Side-chain substitutions in a minibinder against a tetratricopeptide repeat protein

The target is a tetratricopeptide repeat protein, or one domain of it: MTDKNPDFSPMRVRARGFVSQGRIEDALGLYGDILKVAPDDAATYADRGTTFAMIKKTDLALNDLNRAIELGYTDPSAYCTLATIYLEGGAYQKSLDYFDRALKLNPDQPFVYFNRARAYETLGDIKASIADLERCLTYDPDDALSAKIKERVAQLRTRL

The starting design is a helical minibinder of 84 residues: MTREEKIKEYAEKIKKIIKKYKKGKGKLSREDKEEVLAALQEFADDEDFIEILFNEVFTEEEKKEFLELVNRIFNYAAILKELE

In silico complex, binder last:
């Protein structure tokens, strides 16, 4: 063996291709194939957990995401997905704690600022929500996304 | 065009996009985003396409940058879906 952990990232990218086509079962099948031969591949648990969250299989998503973190996964996306699950479940402080942990791992994460803005809006902290959306805009998203974020900021400003 | 030639063509396009993405500090044009996504969708059933990129075409730095690029594309798609 030349590597301690074989690189399964090509298969995970292919699974994302399936997800983009709406072929969720094909994506989950690929993740399962990886985990049969590498049951401690943290990144695969994170990707499968995110996929389960997309299809609203919340308990399966939590199991996989927590397993990824237990295995030492440090990509902010796992923490952001956990934070959004807790936000949608009404565990707002826990949600904010996970967003903070995601940003400590890497502060250059526009999707984390976007989702934390959702949390602040739900909590009624409109100024913090706007600040996070404006932070997201500094990462120069494409024109369609920027326009929608600016529209949300304008809507939130009417509540100040 | 043979399969190998088509894979080479897509690989060179993706390398150029990776270079622009890195140079632009994460800015990604809609056209470049659509081209990467189209490649992933077109080759979803070609189990070797990404393996060939990773094992025969990309440097180790390019592999890392490609994974970051793919993550950014899917994260922006998720944001857009949330906004409607």
């Amino acid at each position: 063996m030349t590597d301690k952990n074989p690189d399964f990232s090509p298969m995970r990218v292919r699974a994302r291709g399936f997800v983009s086509q709406g072929r969720i079962e094909d994506a989950l099948g690929l993740y399962g194939d990886i985990l049969k031969v590498a049951p401690d591949d943290a990144a695969t648990y994170a990707d499968r957990g995110t996929t389960f969250a997309m299809i609203k299989k919340t308990d399966l998503a939590l199991n996989d995401l927590n397993r990824a973190i237990e295995l030492g996964y440090t990509d902010p996306s796992a923490y952001c997905t956990l934070a959004t699950i807790y936000l949608e479940g009404g565990a707002y402080q826990k949600s904010l704690d996970y967003f903070d942990r995601a940003l400590k791992l890497n502060p250059d994460q526009p999707f984390v600022y976007f989702n934390r803005a959702r949390a602040y809006e739900t909590l009624g902290d409109i100024k913090a929500s706007i600040a996070d959306l404006e932070r997201c805009l500094t990462y120069d998203p494409d024109d369609a996304l920027s326009a929608k974020i600016k529209e949300r900021v304008a809507q939130l400003r009417t509540r100040l | 065009m043979t399969r190998e030639e088509k894979i080479k063509e897509y690989a060179e396009k993706i390398k150029k996009i990776i270079k622009k993405y890195k140079k632009g500090k994460g800015k990604l044009s809609r056209e470049d985003k659509e081209e990467v996504l189209a490649a992933l969708q077109e080759f979803a059933d070609d189990e070797d396409f990404i393996e060939i990129l990773f094992n025969e075409v990309f440097t180790e730095e390019e592999k890392k940058e490609f994974l970051e690029l793919v993550n950014r594309i899917f994260n922006y798609a998720a944001i857009l879906k949330e906004l409607e």

The site has two main patches. Near the target's N-terminus, a helix presents P10, V13, G17 and F18 among the arginines R12, R14, R16 and nearby R23, facing binder helices 2, 3 and 4. Farther along, binder helix 4 lies against a nonpolar surface formed by target P110, F111, F114 and L145, with charged residues around it. All structures here are computer models, and all binding outcomes are predictions drawn from them, not measurements. Each variant is built on the best design so far, the incumbent, and compared with it.

In the A44R and F54Y variant, the predicted interaction with the target is weakened. The arginine gains a hydrogen bond to target Q21 but brings positive charge near target R23, a possible source of repulsion. Binder Q41 also loses hydrogen bonds to target S20 and Q21, while the tyrosine adds one to target D7.

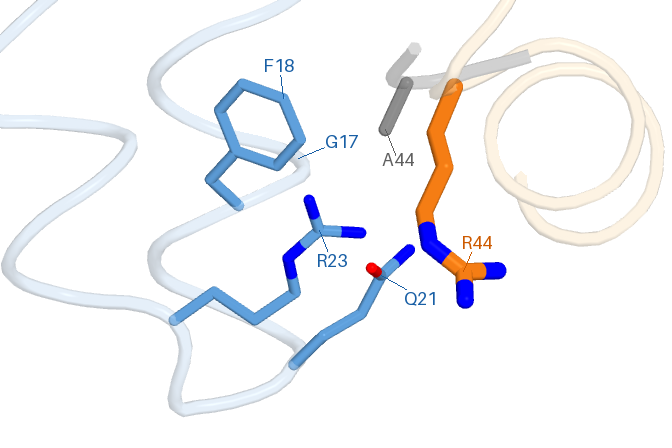
A44R beside target F18, Q21 and R23, with the old side chain gray, the new one orange and target residues blue. These views use one predicted model apiece and draw its polar contacts as dashes; the text counts only contacts that most of the models share.

After D46E, L67Q, F74E and I79V, the computed affinity is much lower. Binder F74 originally rests against target R16 and S20; glutamate instead forms a salt bridge with R16, which may poorly replace a broad aromatic surface. The shorter V79 also loses target F111, so the cause cannot be assigned to one position.

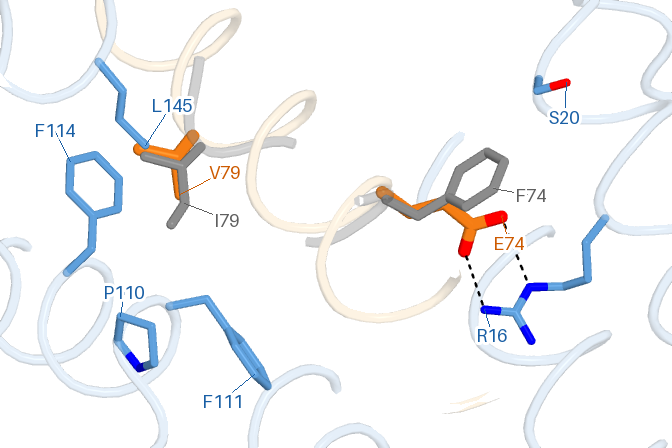
I79V and F74E with target R16, S20, F111, F114 and L145.

With Q41R, F54D, E82Y and E84N in place, the modelled binder plausibly binds far worse. Arginine lacks the hydrogen bonds that binder Q41 makes to target S20 and Q21, aspartate gives up the contact of binder F54 with target P10, and tyrosine cannot keep the salt bridge to target R118. Polar and nonpolar contacts disappear together.

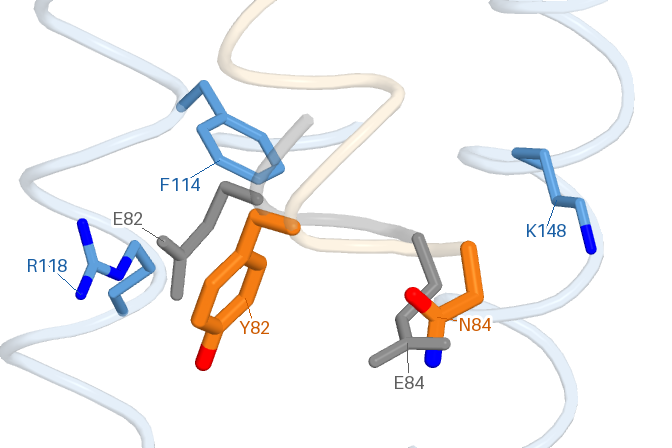
E82Y and E84N with target F114, R118 and K148.

With L40F, A44T and F66T, the binder is expected to bind much less tightly. F40 touches target V13 as leucine does, and T44 adds contacts with target G17 and Q21. The small, polar T66, however, no longer reaches target V13. Lost nonpolar cover there, or crowding at binder position 44, could explain the result.

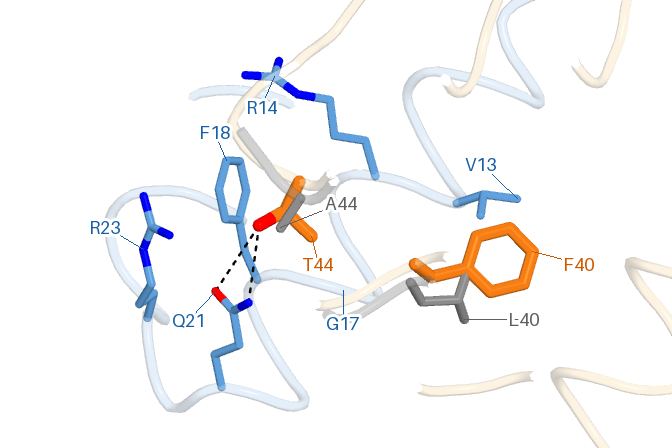
A44T and L40F with target V13, G17, F18 and Q21.

Combining L67E, N75Q and E82Y yields a binder predicted to grip the target about as firmly as the incumbent. E67 gains a salt bridge to target R12, although it also approaches the negative target D47. Q75 keeps the contact with target F111, and Y82 stays against target F114 and R118 without the salt bridge. Gains and losses may cancel, and the starting design remains the incumbent.

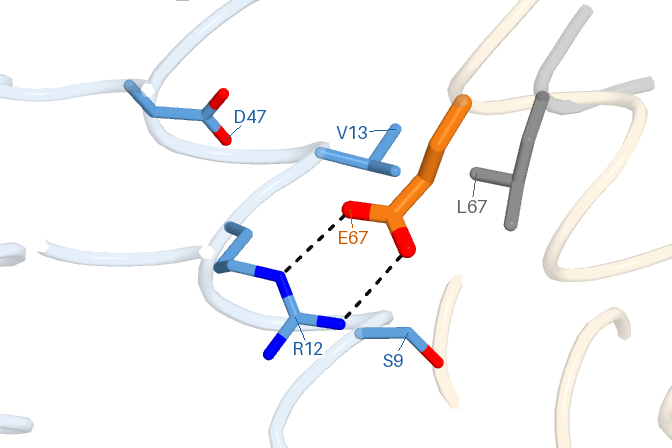
L67E with target S9, R12, V13 and D47.

In the L40F, F74Y, L80Y and E84Q variant, the modelled interaction is greatly weakened. F40 and Y80 both touch more of the target than the leucines they replace, but Y74 loses its hold on target R16 and S20. Even an added hydroxyl may be hard to accommodate at this position.

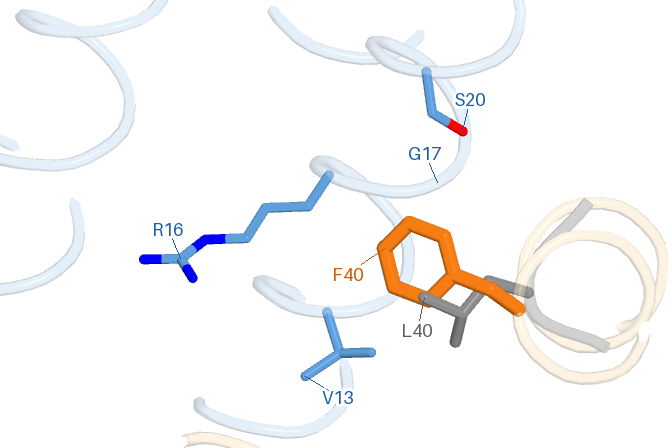
L40F with target V13, R16, G17 and S20.

After K27G, L80K and E84L, the predicted affinity is about the same. Glycine removes the salt bridge to target D140, K80 leaves target L145 and K148, and L84 meets target M54. The binder as a whole shifts on the target, which makes individual effects hard to read. None of these substitutions is retained.

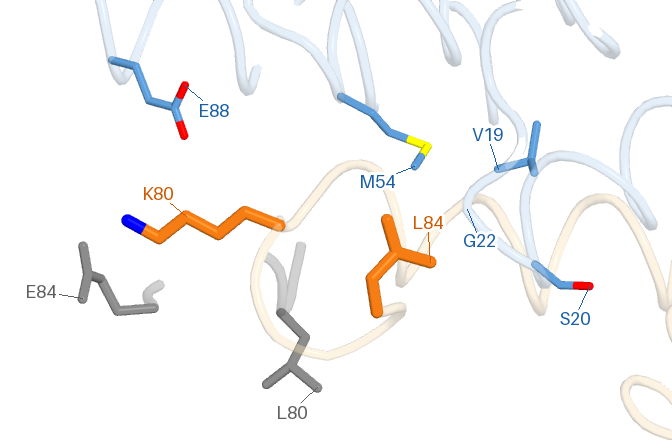
L80K and E84L near target M54 and E88, with the old binder laid onto the new pose.

With K23E, I50V, L67E and I79V in place, the modelled binder plausibly binds better. E67 again pairs with target R12 and touches V13. V50 lies against target P10 and R14 instead of P10 and V13, V79 keeps target F111, F114 and L145, and E23 makes no lasting contact. The new salt bridge is an attractive explanation, but an earlier variant contains it without a net gain. All four substitutions pass into the new incumbent.

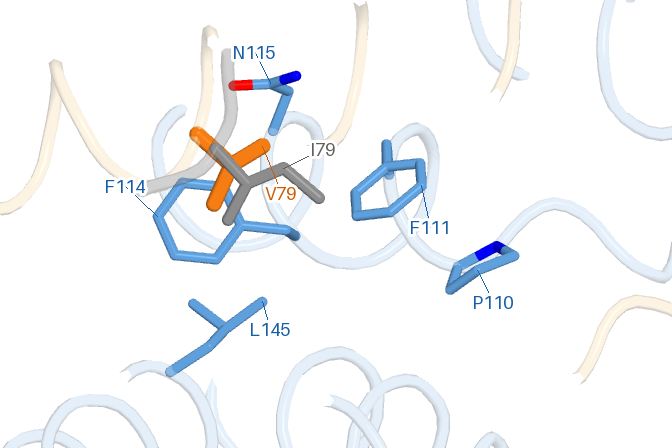
I79V with target F111, F114 and L145.

With K33F and A44I, the binder is expected to bind much less tightly. Phenylalanine removes the salt bridge to target D142. Isoleucine keeps the backbone hydrogen bond to target R14, but neighboring binder F43 loses its contacts with target V13 and R14. A branched side chain facing target G17 may hinder the close approach that alanine allows.

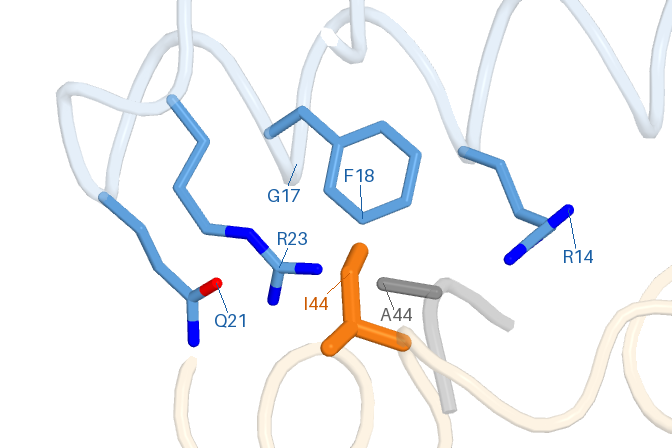
A44I with target R14, G17 and F18.

Introducing F43L, E51Y, E68D and V79Y yields a binder predicted to grip far less firmly than the incumbent. L43 only grazes target V13 and R14, where phenylalanine provides packing and a backbone hydrogen bond. Y51 and D68 keep their predecessors' neighbors. Y79 adds hydrogen bonds to the backbone of target P110 and F111, but binder N71 loses target D75 and S77, perhaps because the larger ring displaces helix 4.

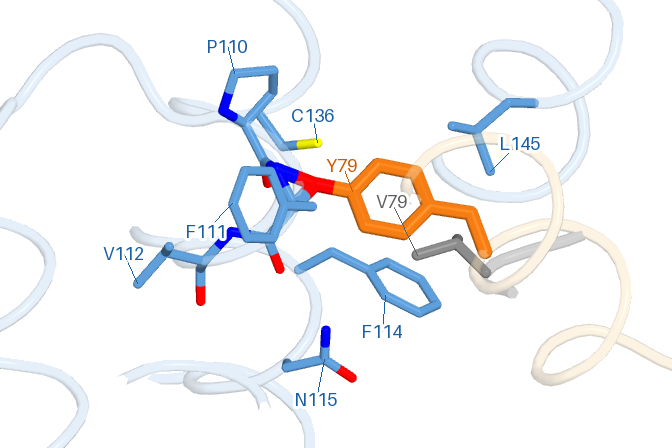
V79Y with target P110, F111, F114 and L145.

In the K33R, F43Y, E67I and E68I variant, the computed interaction is weakened. R33 preserves the salt bridge to target D142, and I68 removes a negative charge near target D75. Against this, Y43 loses target V13 and R14, and I67 cannot pair with target R12. Binder E47 also loses its salt bridge to target R14, leaving the basic patch less well matched.

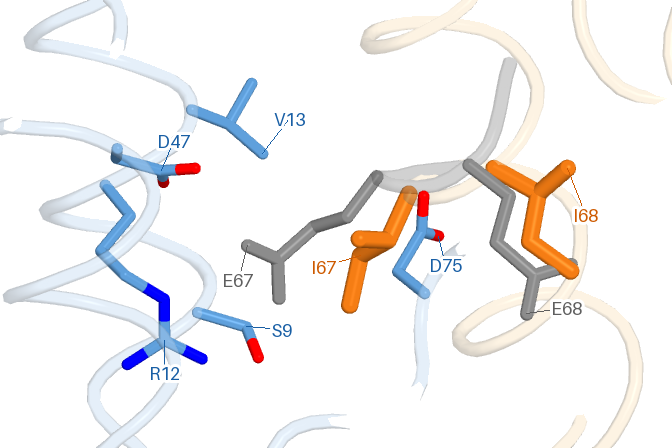
E67I and E68I with target S9, R12, D47 and D75.

After A44M, E47D and F74L, the predicted affinity is much lower. Methionine extends to target Q21, while binder Q41 and D45 lose contacts with that residue, again suggesting little room at position 44. The aspartate keeps the salt bridge to target R14. L74 still touches target R16 but exchanges V19 for S20, and may cover this surface less well than a ring.

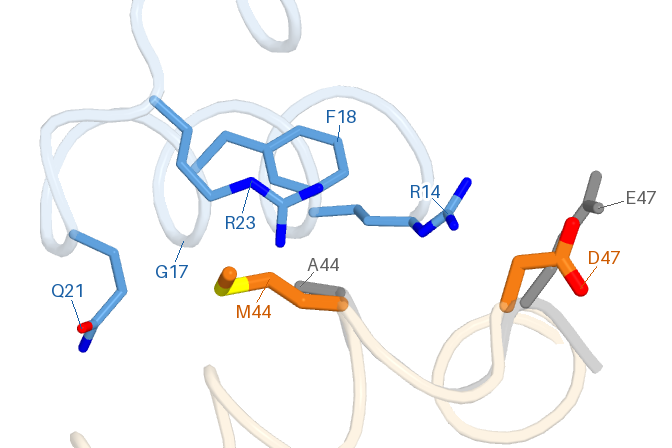
A44M and E47D with target R14, G17, F18 and Q21.

With F66N and E82R in place, the modelled binder plausibly binds far worse. Asparagine, like threonine before it, loses the contact with target V13. R82 remains against target F114 and R118, but a salt bridge to R118 becomes a meeting of like charges. Either change could be costly.

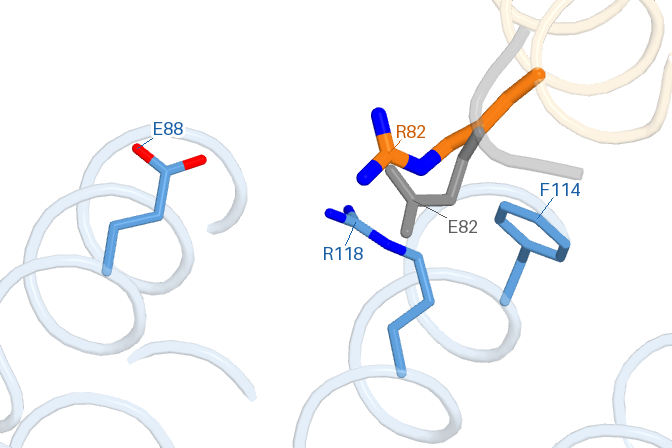
E82R with target E88, F114 and R118.

With E47D and E67D, the binder is expected to bind much less tightly. Each side chain keeps its charge and loses one methylene group. Binder D47 still pairs with target R14, and binder D67 pairs with target R12 and R16 but no longer touches V13. The contacts do not readily explain so large an effect; glutamate's longer reach may permit better geometry.

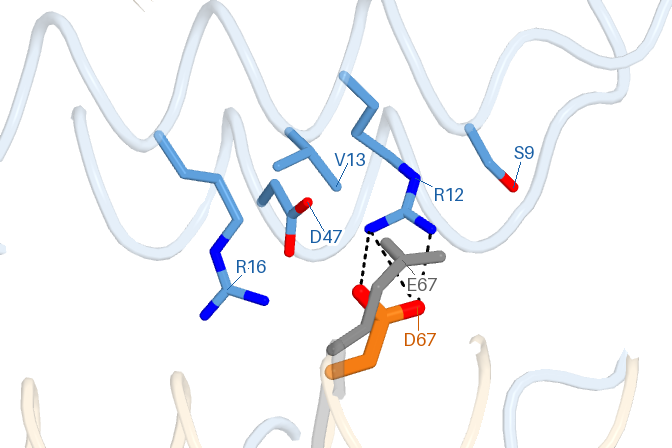
E67D with target R12, V13, R16 and D47.

Combining K33N and R72F yields a binder predicted to grip more firmly than the incumbent. N33 gives up the salt bridge to target D142, which therefore appears dispensable, and binder R30 now touches that residue. F72 loses arginine's hydrogen bond to the backbone of target D108 but stays against P110 and F111, whose nonpolar rings probably suit an aromatic partner. Both substitutions are carried forward.

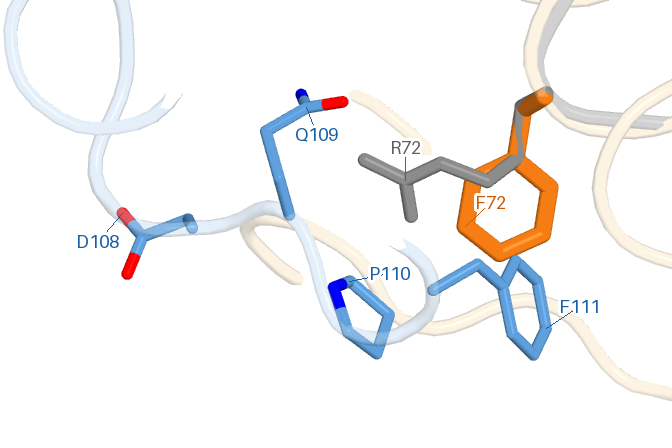
R72F with target D108, P110 and F111.

In the K25R, F49L and E68K variant, the predicted interaction is strengthened. In a binder loop, R25 turns a simple contact with target D108 into a salt bridge. K68 scarcely reaches target D75 but removes the like charge beside it, and L49 has no stable target contact. Better charge matching is a reasonable inference, although binder L40 also gains contacts with target V13, R16 and G17. This variant becomes the incumbent.

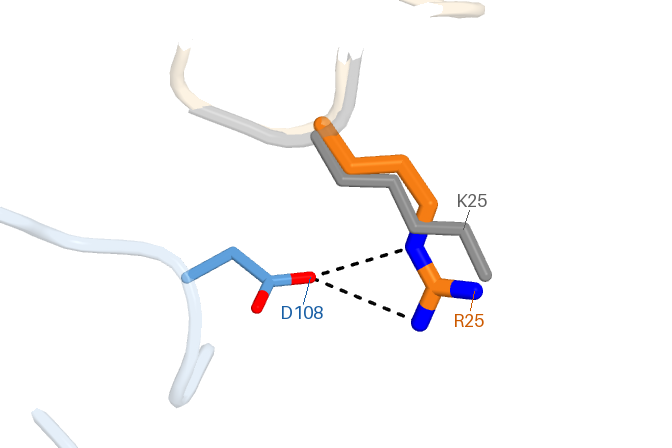
K25R with target D108.

After T2S and Y10K, the computed affinity is about the same. These positions lie at the binder's N-terminus and in helix 1, and neither engages the target before or after substitution. The incumbent is unchanged.

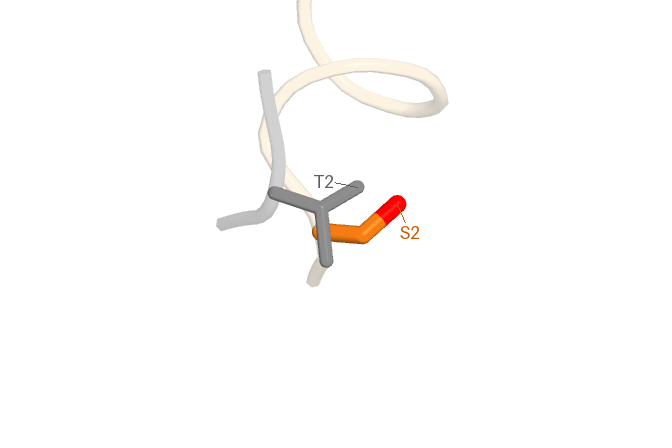
T2S, with no target residue near enough to be drawn.

The best design overall carries K23E, K25R, K33N, F49L, I50V, L67E, E68K, R72F and I79V, and is predicted to bind far better than the start: MTREEKIKEYAEKIKKIIKKYKEGRGKLSREDNEEVLAALQEFADDEDLVEILFNEVFTEEEKKEFEKLVNFIFNYAAVLKELE

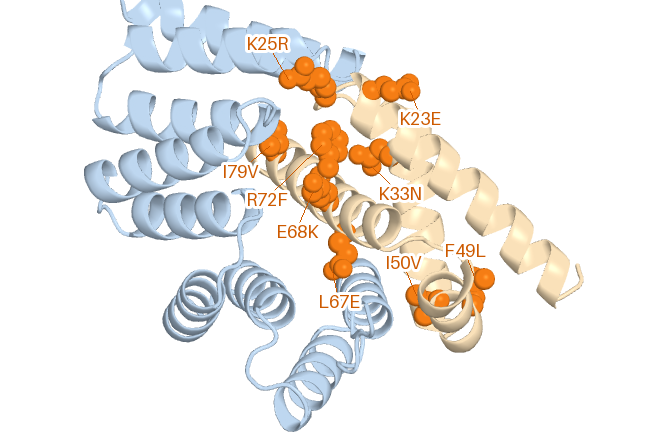
The final complex, with the target pale blue, the binder pale orange and side chains that differ from the start as orange spheres.

Because the substitutions come in groups, preferences at single positions remain inferences. At the target's N-terminal helix, the predictions favor nonpolar cover: binder F43, F54 and F66 around target V13, F74 against target R16 and V19, and a small alanine at position 44 opposite target G17. Around these, they favor binder Q41 for hydrogen bonds to target S20 and Q21, and acidic partners for the arginines, with binder D45, E47 and E67 meeting target R23, R14 and R12, respectively.

At the second patch, the predictions favor binder F72 on target F111 and a compact V79 among target F111, F114 and L145. Binder R25 and E82 complement target D108 and R118, although a variant with tyrosine at 82 holds level, and the favored design has no acid at position 68 beside target D75. The changes to avoid, as judged by these models, are enlarging binder residues 40 or 44, replacing the phenylalanines at 43, 54, 66 or 74, shortening the glutamates at 47 and 67, and placing positive charge beside target R23 or R118.